The target is an ORF6N domain-containing protein from Bacteroidales, possibly just one domain of it.

Target sequence: MDLQIIQNKIFEVRGYRVMLDLHLAELYQVETRALKQAVKRNIDRFPSDFMFELNKDEWLGLITNCDKFPDNIRHTPTPPMAFTEQG

Starting nanobody, numbered sequentially along the chain: QVQLQESGGGLVQAGGSLRLSCTYSGQISSIFGFGWFRQAPGKERETVATIFAKVGMTQYADAVKGRFTISRDNAKDTVYLEMNSLKPEDTAVYYCASTLLSPDGTLTDNWGQGTQVTVSS

The two are predicted to dock like this:
């Protein structure tokens, strides 16, 4: 069990503990685009606060405070989806 | 394919508790998540709770927050829904589902047959 790896990928945004789409996609070994498309196509199947998209300021704050994001994400700062932990 | 079997439904008084179980088998390594859903007569099926398979993060519908808990026991290949402080409006057939995420961005649910929960006032 890679608990430490998972804990290093949990952030706090808007009072939620969240995992970002790129990290969740990595754990499931799928493309981030495929994960985002699946969620968007099926949003009604999930609880209403299951996920939210970061705004630019939130994303820039995370990039600035964390060295572990890939360089290509730093150059194309499209805000990711955040998936919530509710329990 | 993933096969699912629910159990634990029944008749219970308002304020009571039940624990639903969902035993799963098959190709479980590719599972994205599990969920509990419910459908009352004349209503559309609605999400109750979800759990990510690899990270264990859980989410709940507003109507059940603080009363229901979804959990998973990997040693027993079972997903649970602990239901406390039950209300008559919780009366429904409860379904367990497993969700696969394909590389093309498609979610595919596999459903159990359902278990009836009836909450009497």
């Amino acid at each position: 069990m890679d608990l430490q790896i998972i804990q290093n990928k949990i952030f706090e945004v808007r009072g939620y503990r969240v995992m970002l789409d790129l990290h969740l996609a990595e754990l499931y070994q799928v493309e981030t685009r495929a994960l985002k498309q699946a969620v968007k196509r099926n949003i009604d199947r999930f609880p209403s606060d299951f996920m939210f998209e970061l705004n630019k300021d939130e994303w820039l704050g995370l990039i600035t405070n964390c060295d572990k994001f890939p360089d290509n994400i730093r150059h194309t700062p499209t805000p990711p989806m955040a998936f919530t932990e509710q329990g | 394919q993933v096969q699912l079997q629910e159990s634990g439904g029944g008749l219970v008084q308002a304020g009571g508790s039940l624990r639903l179980s969902c035993t799963y088998s098959g190709q479980i390594s590719s599972i994205f998540g599990f969920g509990w859903f419910r459908q009352a007569p004349g209503k559309e099926r609605e999400t109750v709770a979800t759990i990510f398979a690899k990270v264990g993060m859980t989410q709940y519908a507003d109507a059940v927050k603080g009363r229901f808990t979804i959990s998973r026991d990997n040693a027993k290949d079972t997903v649970y829904l602990e239901m406390n402080s039950l209300k008559p409006e919780d009366t429904a057939v409860y379904y367990c589902a497993s969700t696969l995420l394909s590389p093309d961005g498609t979610l595919t649910d596999n459903w159990g047959q359902g278990t009836q929960v009836t909450v009497s006032s």

All structures and shifts in binding described here come from computation, not experiment.

## Variant 1

What happens when the nanobody takes Phe32 to Leu in CDR1 and Gly105 to Asn in CDR3?

Result: It ranks far lower than the starting design, which remains the baseline. Phe32 had rested against target Tyr28 and Leu35, and the Gly105 backbone had hydrogen-bonded to target Arg41. The variant has no reliable modelled position, so neither change can be singled out.

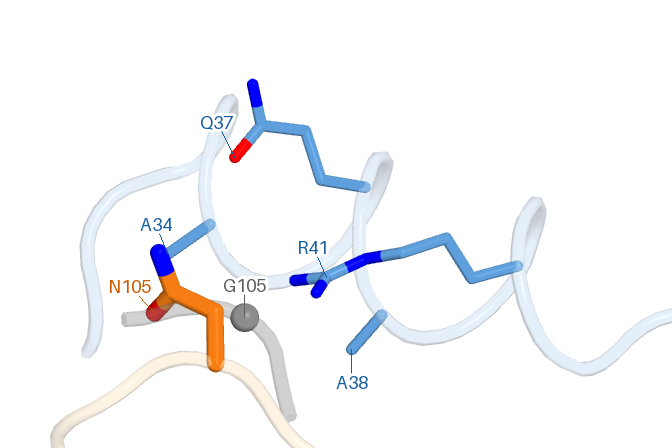
Gly105 to Asn beside Ala34, Gln37, Ala38 and Arg41, with the old residue gray, the new one orange and target residues blue. In every panel, a dashed line is a polar contact in that particular model; the discussion ignores those that don't recur across predictions.

## Variant 2

How does Gly33 to Leu in CDR1 fare?

Result: Predicted affinity increases, and this becomes the baseline. Glycine made no lasting contact, whereas leucine grazes target Arg45, Phe46 and Phe50. Nanobody Thr58 also gains hydrogen bonds to target Glu85 and Gly87. Leucine may begin to fill a hydrophobic gap, though such light contact explains little alone.

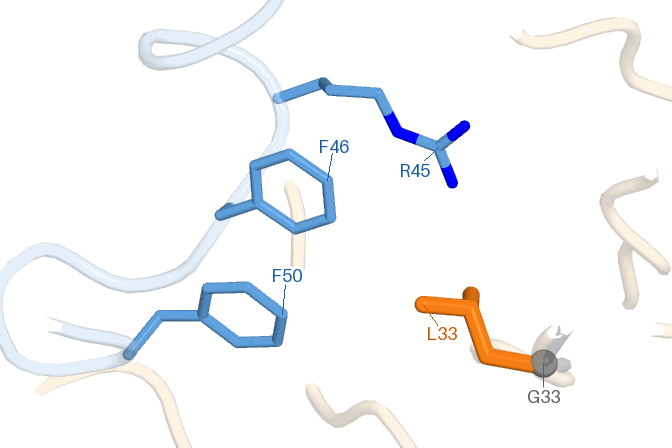
Gly33 to Leu near target Arg45, Phe46 and Phe50.

## Variant 3

What does Val55 to Ser do in CDR2?

Result: The modelled interaction gets weaker, so the change is dropped. Valine sat against target Ile6, Leu24 and Leu27, which serine only brushes. A polar hydroxyl probably suits this oily patch poorly.

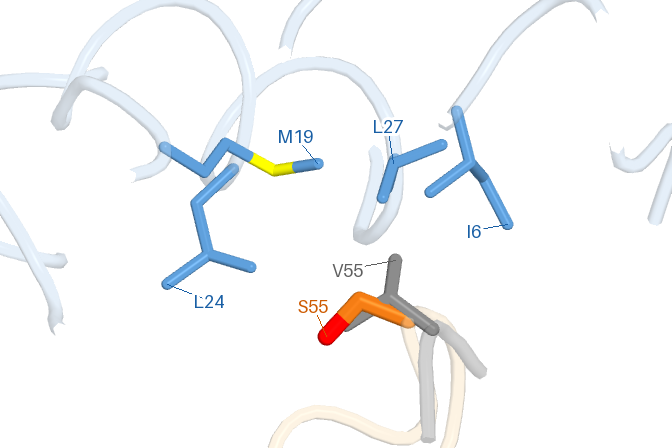
Val55 to Ser near target Ile6, Met19, Leu24 and Leu27.

## Variant 4

What follows from Phe32 to Leu with the CDR3 changes Asp104 to Asn, Thr106 to Pro and Asp109 to Gly?

Result: The variant underperforms badly in silico and is discarded. Leu32 keeps target Tyr28 but loses Leu35, and Gly109 cannot form the aspartate's salt bridge to target Arg45. Either loss could matter. Positions 104 and 106 make little or no contact before or after.

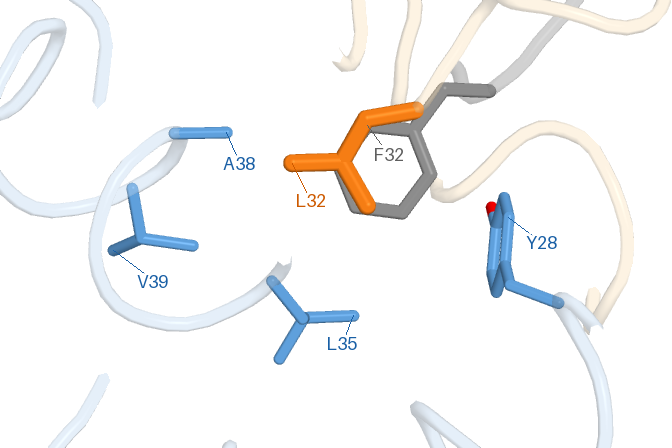
Phe32 to Leu with target Tyr28, Leu35, Ala38 and Val39.

## Variant 5

How do Gly105 to Asn and Thr106 to Asn work together?

Result: The pair ranks higher and joins the baseline. Where glycine only skimmed a target helix, Asn105 lies against Ala34 and Gln37, hydrogen-bonds to Gln37, and uses its backbone to bond with Ala38 and Arg41. Asn106 reaches target Asn42, where threonine had no steady partner.

Amides both donate and accept hydrogen bonds, which plausibly suits this polar face, though the credit belongs to the pair. Asn105 also appeared in variant 1, so suspicion there shifts toward Leu32.

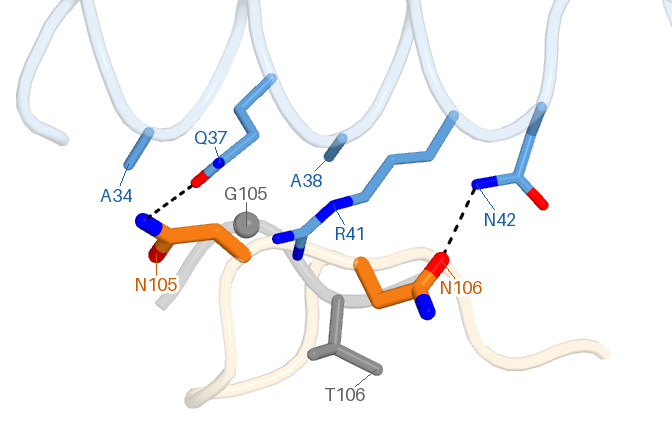
Gly105 to Asn and Thr106 to Asn along target Ala34, Gln37, Ala38, Arg41 and Asn42.

## Variant 6

What about Phe32 to Val with Gln59 to Tyr in CDR2?

Result: By the model, this variant is much less likely to bind, and it is set aside. No dependable complex emerges to explain why. It replaces both the ring against target Tyr28 and Leu35 and a glutamine that touched target Phe50 and Gln86 while hydrogen-bonding to the Thr84 backbone.

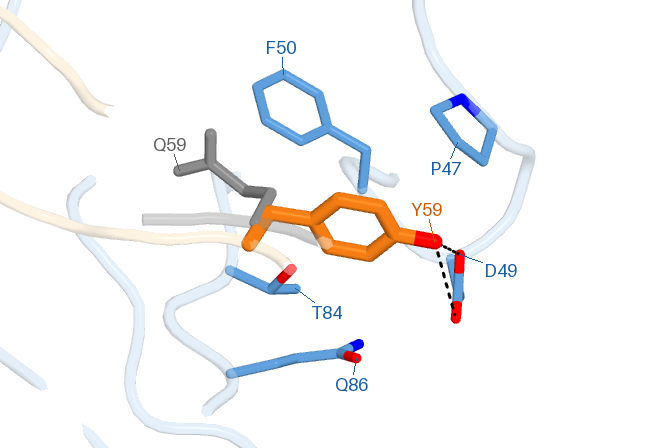
Gln59 to Tyr among target Pro47, Asp49, Phe50, Thr84 and Gln86.

## Variant 7

What is the effect of Phe52 to Leu in CDR2?

Result: Predicted affinity decreases, so Phe52 stays. Its ring contacted target Leu24, Tyr28, Phe50 and Phe83, while leucine keeps only Leu24 and Phe50. This aromatic cluster seems to prefer a broad ring to a smaller branched chain.

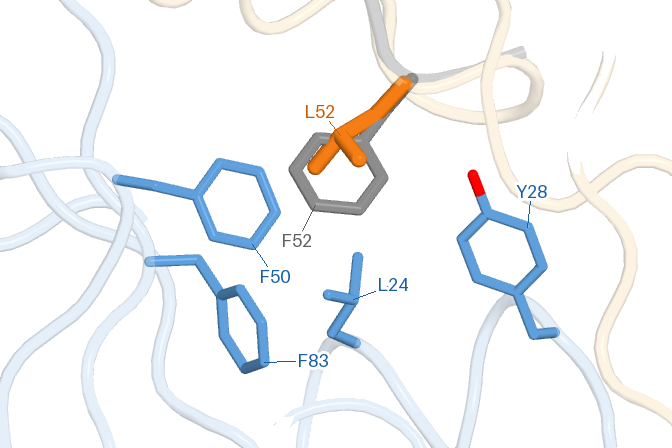
Phe52 to Leu with target Leu24, Tyr28, Phe50 and Phe83.

## Variant 8

How does Thr99 to Ser in CDR3 compare?

Result: It ranks about level, and the baseline stands. Threonine's hydrogen bond to target Arg45 gives way to a faint touch, while nanobody Thr47 gains packing against target Arg45 and Phe46. The bond may be worth little, or its loss may be offset.

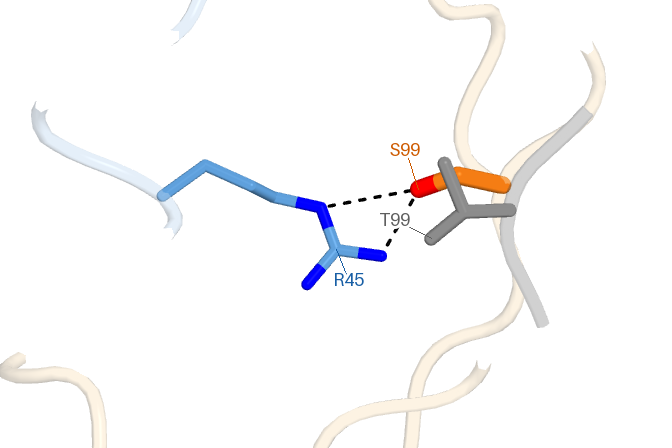
Thr99 to Ser beside target Arg45.

## Variant 9

What comes of Phe32 to Leu with Ala53 to Gly in CDR2?

Result: The modelled interaction gets much weaker, and neither change is kept. The contacts do not explain this: both backbones still hydrogen-bond to target Tyr28, and Leu32 still meets Tyr28 and Leu35. Leucine might fill the space less well, or glycine might loosen the loop.

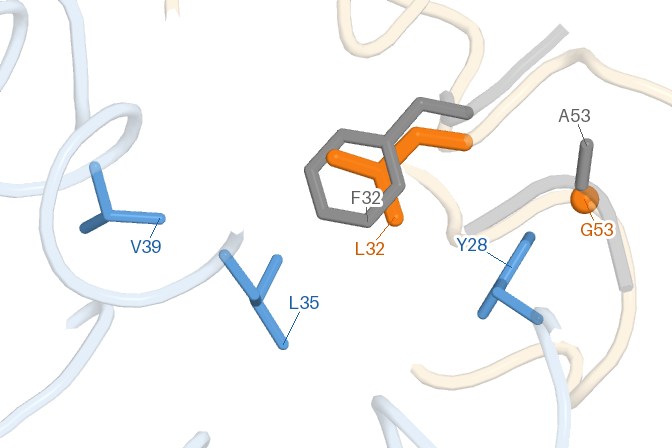
Phe32 to Leu and Ala53 to Gly near target Tyr28, Leu35 and Val39.

## Variant 10

How does the nanobody respond to Phe32 to Pro, Phe52 to Leu, Lys54 to Arg and Leu107 to Glu?

Result: It ranks far below the baseline and is dropped, with no trustworthy arrangement on the target. Residues 32, 52 and 54 had all leaned on target Tyr28, and Leu107 on target Ala38, Asn42 and Phe46. Removing the rings and putting a charge at a hydrophobic contact could each contribute.

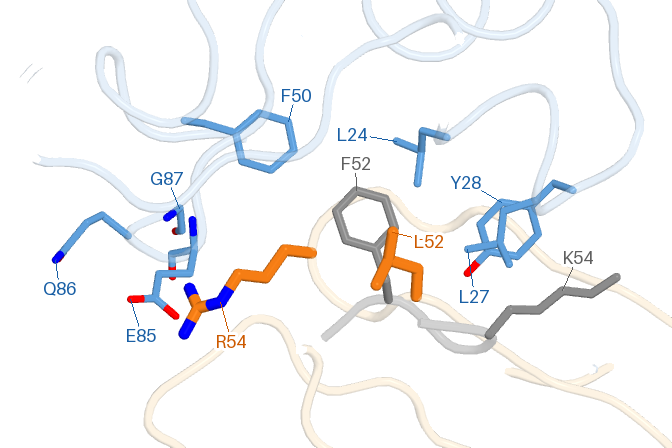
Phe52 to Leu and Lys54 to Arg with target Leu24, Leu27, Tyr28, Phe50 and Glu85 to Gly87.

## Variant 11

What do Val55 to Ile and Asn105 to Met do together?

Result: Predicted affinity falls sharply, so the baseline holds. Ile55 stays on the hydrophobic patch, trading target Leu27 for Met19. Met105 keeps only target Ala34 and loses asparagine's hydrogen bonds to Gln37, Ala38 and Arg41. That looks the likelier cause, although it is not tested alone.

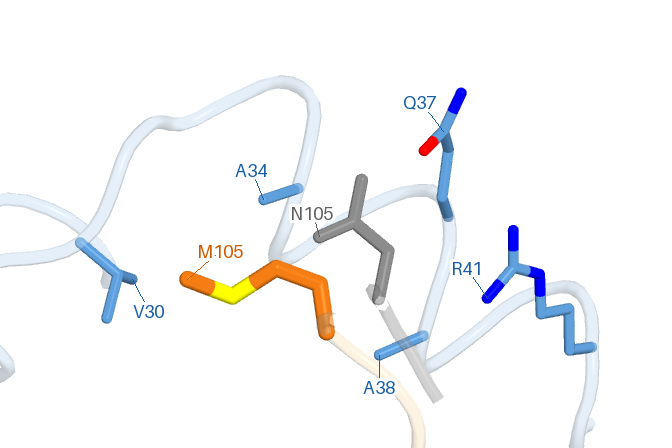
Asn105 to Met near target Val30, Ala34, Gln37, Ala38 and Arg41.

## Variant 12

What happens with Leu33 to Gln, Lys54 to Leu, Met57 to Tyr and Leu107 to Tyr?

Result: The set underperforms heavily in silico and is not kept. Its placement is too uncertain to assign a cause. In the baseline, Leu33 packs against target Phe46 and Phe50, Lys54 against Tyr28, Met57 against Met19, Phe83 and Glu85, and Leu107 against Ala38, Asn42 and Phe46. Glutamine may be too polar for its site, or the tyrosines too bulky.

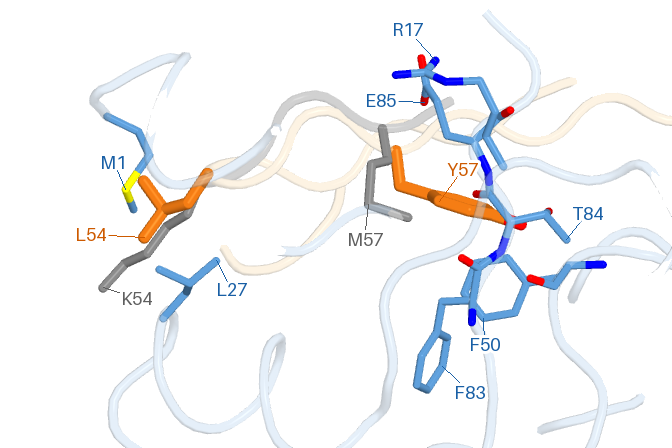
Met57 to Tyr and Lys54 to Leu, laid onto the earlier design's pose, near target Met1, Leu27, Phe50, Phe83 and Glu85.

## Variant 13

How do Phe52 to Ala, Asn106 to His, Leu107 to Glu and Asp109 to Glu fare?

Result: The model rates binding as far less likely, and the baseline is unchanged. No convincing complex forms. Alanine removes the ring from the target's aromatic cluster, consistent with variant 7, but the other changes also alter residues that met target Asn42, Phe46 and Arg45.

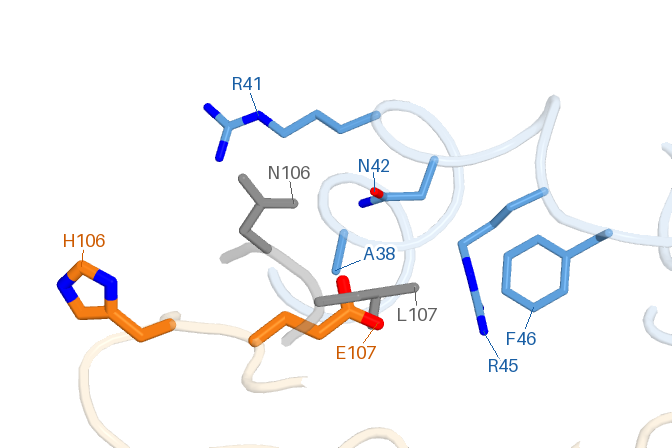
Leu107 to Glu and Asn106 to His, laid onto the earlier design's pose, near target Ala38, Arg41, Asn42, Arg45 and Phe46.

## Variant 14

What does Asp104 to Lys do in CDR3?

Result: Predicted affinity is essentially unchanged, and Asp104 stays. Both residues hydrogen-bond to target Arg41 through their backbone, which probably explains why reversing the side chain's charge matters so little.

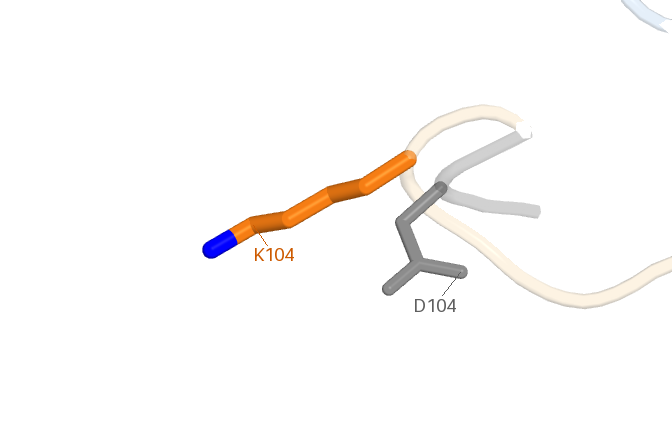
Asp104 to Lys, with no target residue close enough to be drawn.

## Variant 15

What follows from Leu33 to Phe, Lys54 to Ile, Val55 to Ala and Thr99 to Phe?

Result: The combination outperforms the baseline in silico and replaces it. Phe33 keeps target Phe46 and trades Phe50 for Arg45. Phe99 also lies against that arginine, replacing a hydrogen bond. Ile54 retains the contacts with target Tyr28 and adds Met1 and Leu27, while Ala55 only grazes the patch valine occupied. Nanobody Phe32 now also reaches target Leu24 and Val39, though Phe52 loses Tyr28 and Phe50.

Aromatic rings can pack well against arginine, and isoleucine may make up for the smaller, still nonpolar Ala55. No single change can claim the gain.

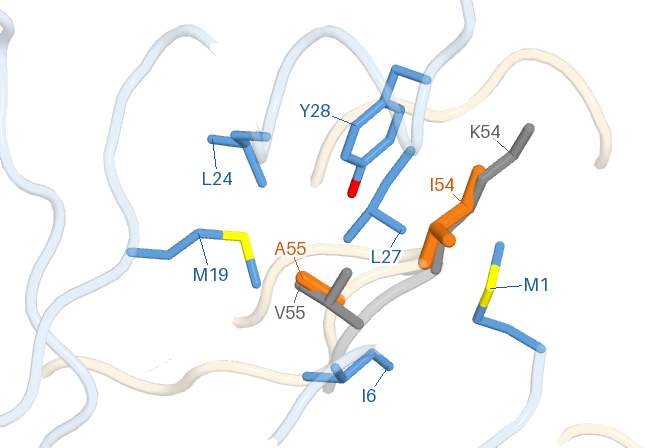
Lys54 to Ile and Val55 to Ala with target Met1, Ile6, Met19, Leu24, Leu27 and Tyr28.

## Variant 16

What is the effect of Phe32 to Ser?

Result: The modelled interaction weakens greatly, so Phe32 stays. Serine keeps the backbone hydrogen bond and packing with target Tyr28 but loses Leu24, Leu35 and Val39. This lone change suggests that the ring anchors the nanobody in a hydrophobic pocket, which fits the steep drop in every variant that replaces it.

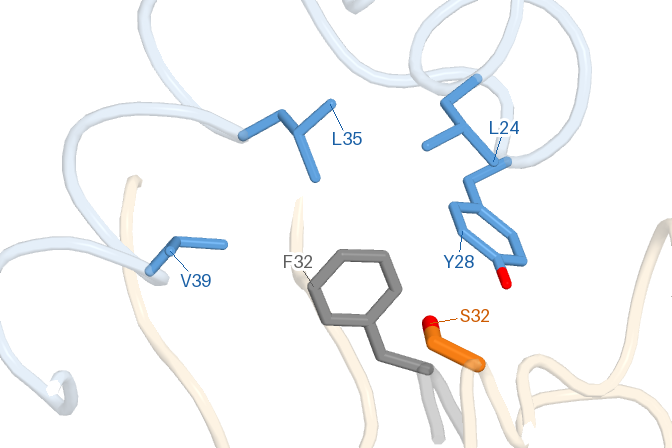
Phe32 to Ser with target Leu24, Tyr28, Leu35 and Val39.

## What the predictions favor

The best design is variant 15, which ranks far above the start and has a confidently modelled interface. It carries Gly33 to Phe, Lys54 to Ile, Val55 to Ala, Thr99 to Phe, Gly105 to Asn and Thr106 to Asn.

Final sequence: QVQLQESGGGLVQAGGSLRLSCTYSGQISSIFFFGWFRQAPGKERETVATIFAIAGMTQYADAVKGRFTISRDNAKDTVYLEMNSLKPEDTAVYYCASFLLSPDNNLTDNWGQGTQVTVSS

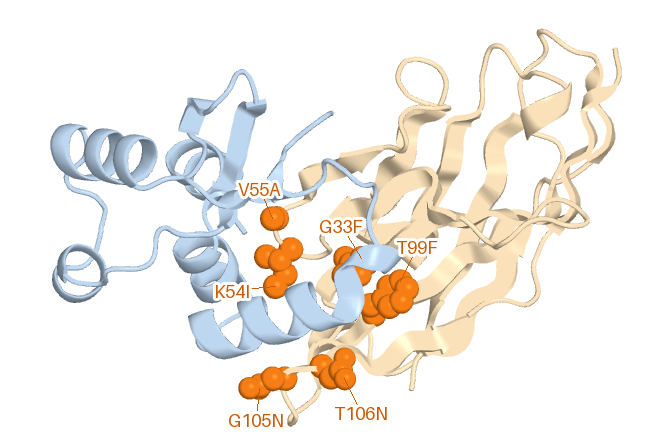
The whole final complex, with the target pale blue, the nanobody pale orange and side chains that differ from the start as orange spheres.

The predictions favor aromatic anchors: nanobody Phe32 among target Leu24, Tyr28, Leu35 and Val39, and Phe52 against target Leu24, Phe46 and Phe83. They also favor a large hydrophobic residue at nanobody position 33, beside target Phe46.

With evidence only from combined changes, they favor nonpolar residues at 54 and 55 near target Leu27, a ring at 99 against target Arg45, and asparagines at 105 and 106 bonding to target Gln37 and Asn42. Nanobody Met57, Gln59, Leu107 and the salt-bridging Asp109 are sensible to keep, though none was changed alone. Position 104 tolerates either charge.

The changes to avoid, by the model, are shrinking the rings at 32 or 52, placing serine at 55, and probably giving up the hydrogen bonds at 105.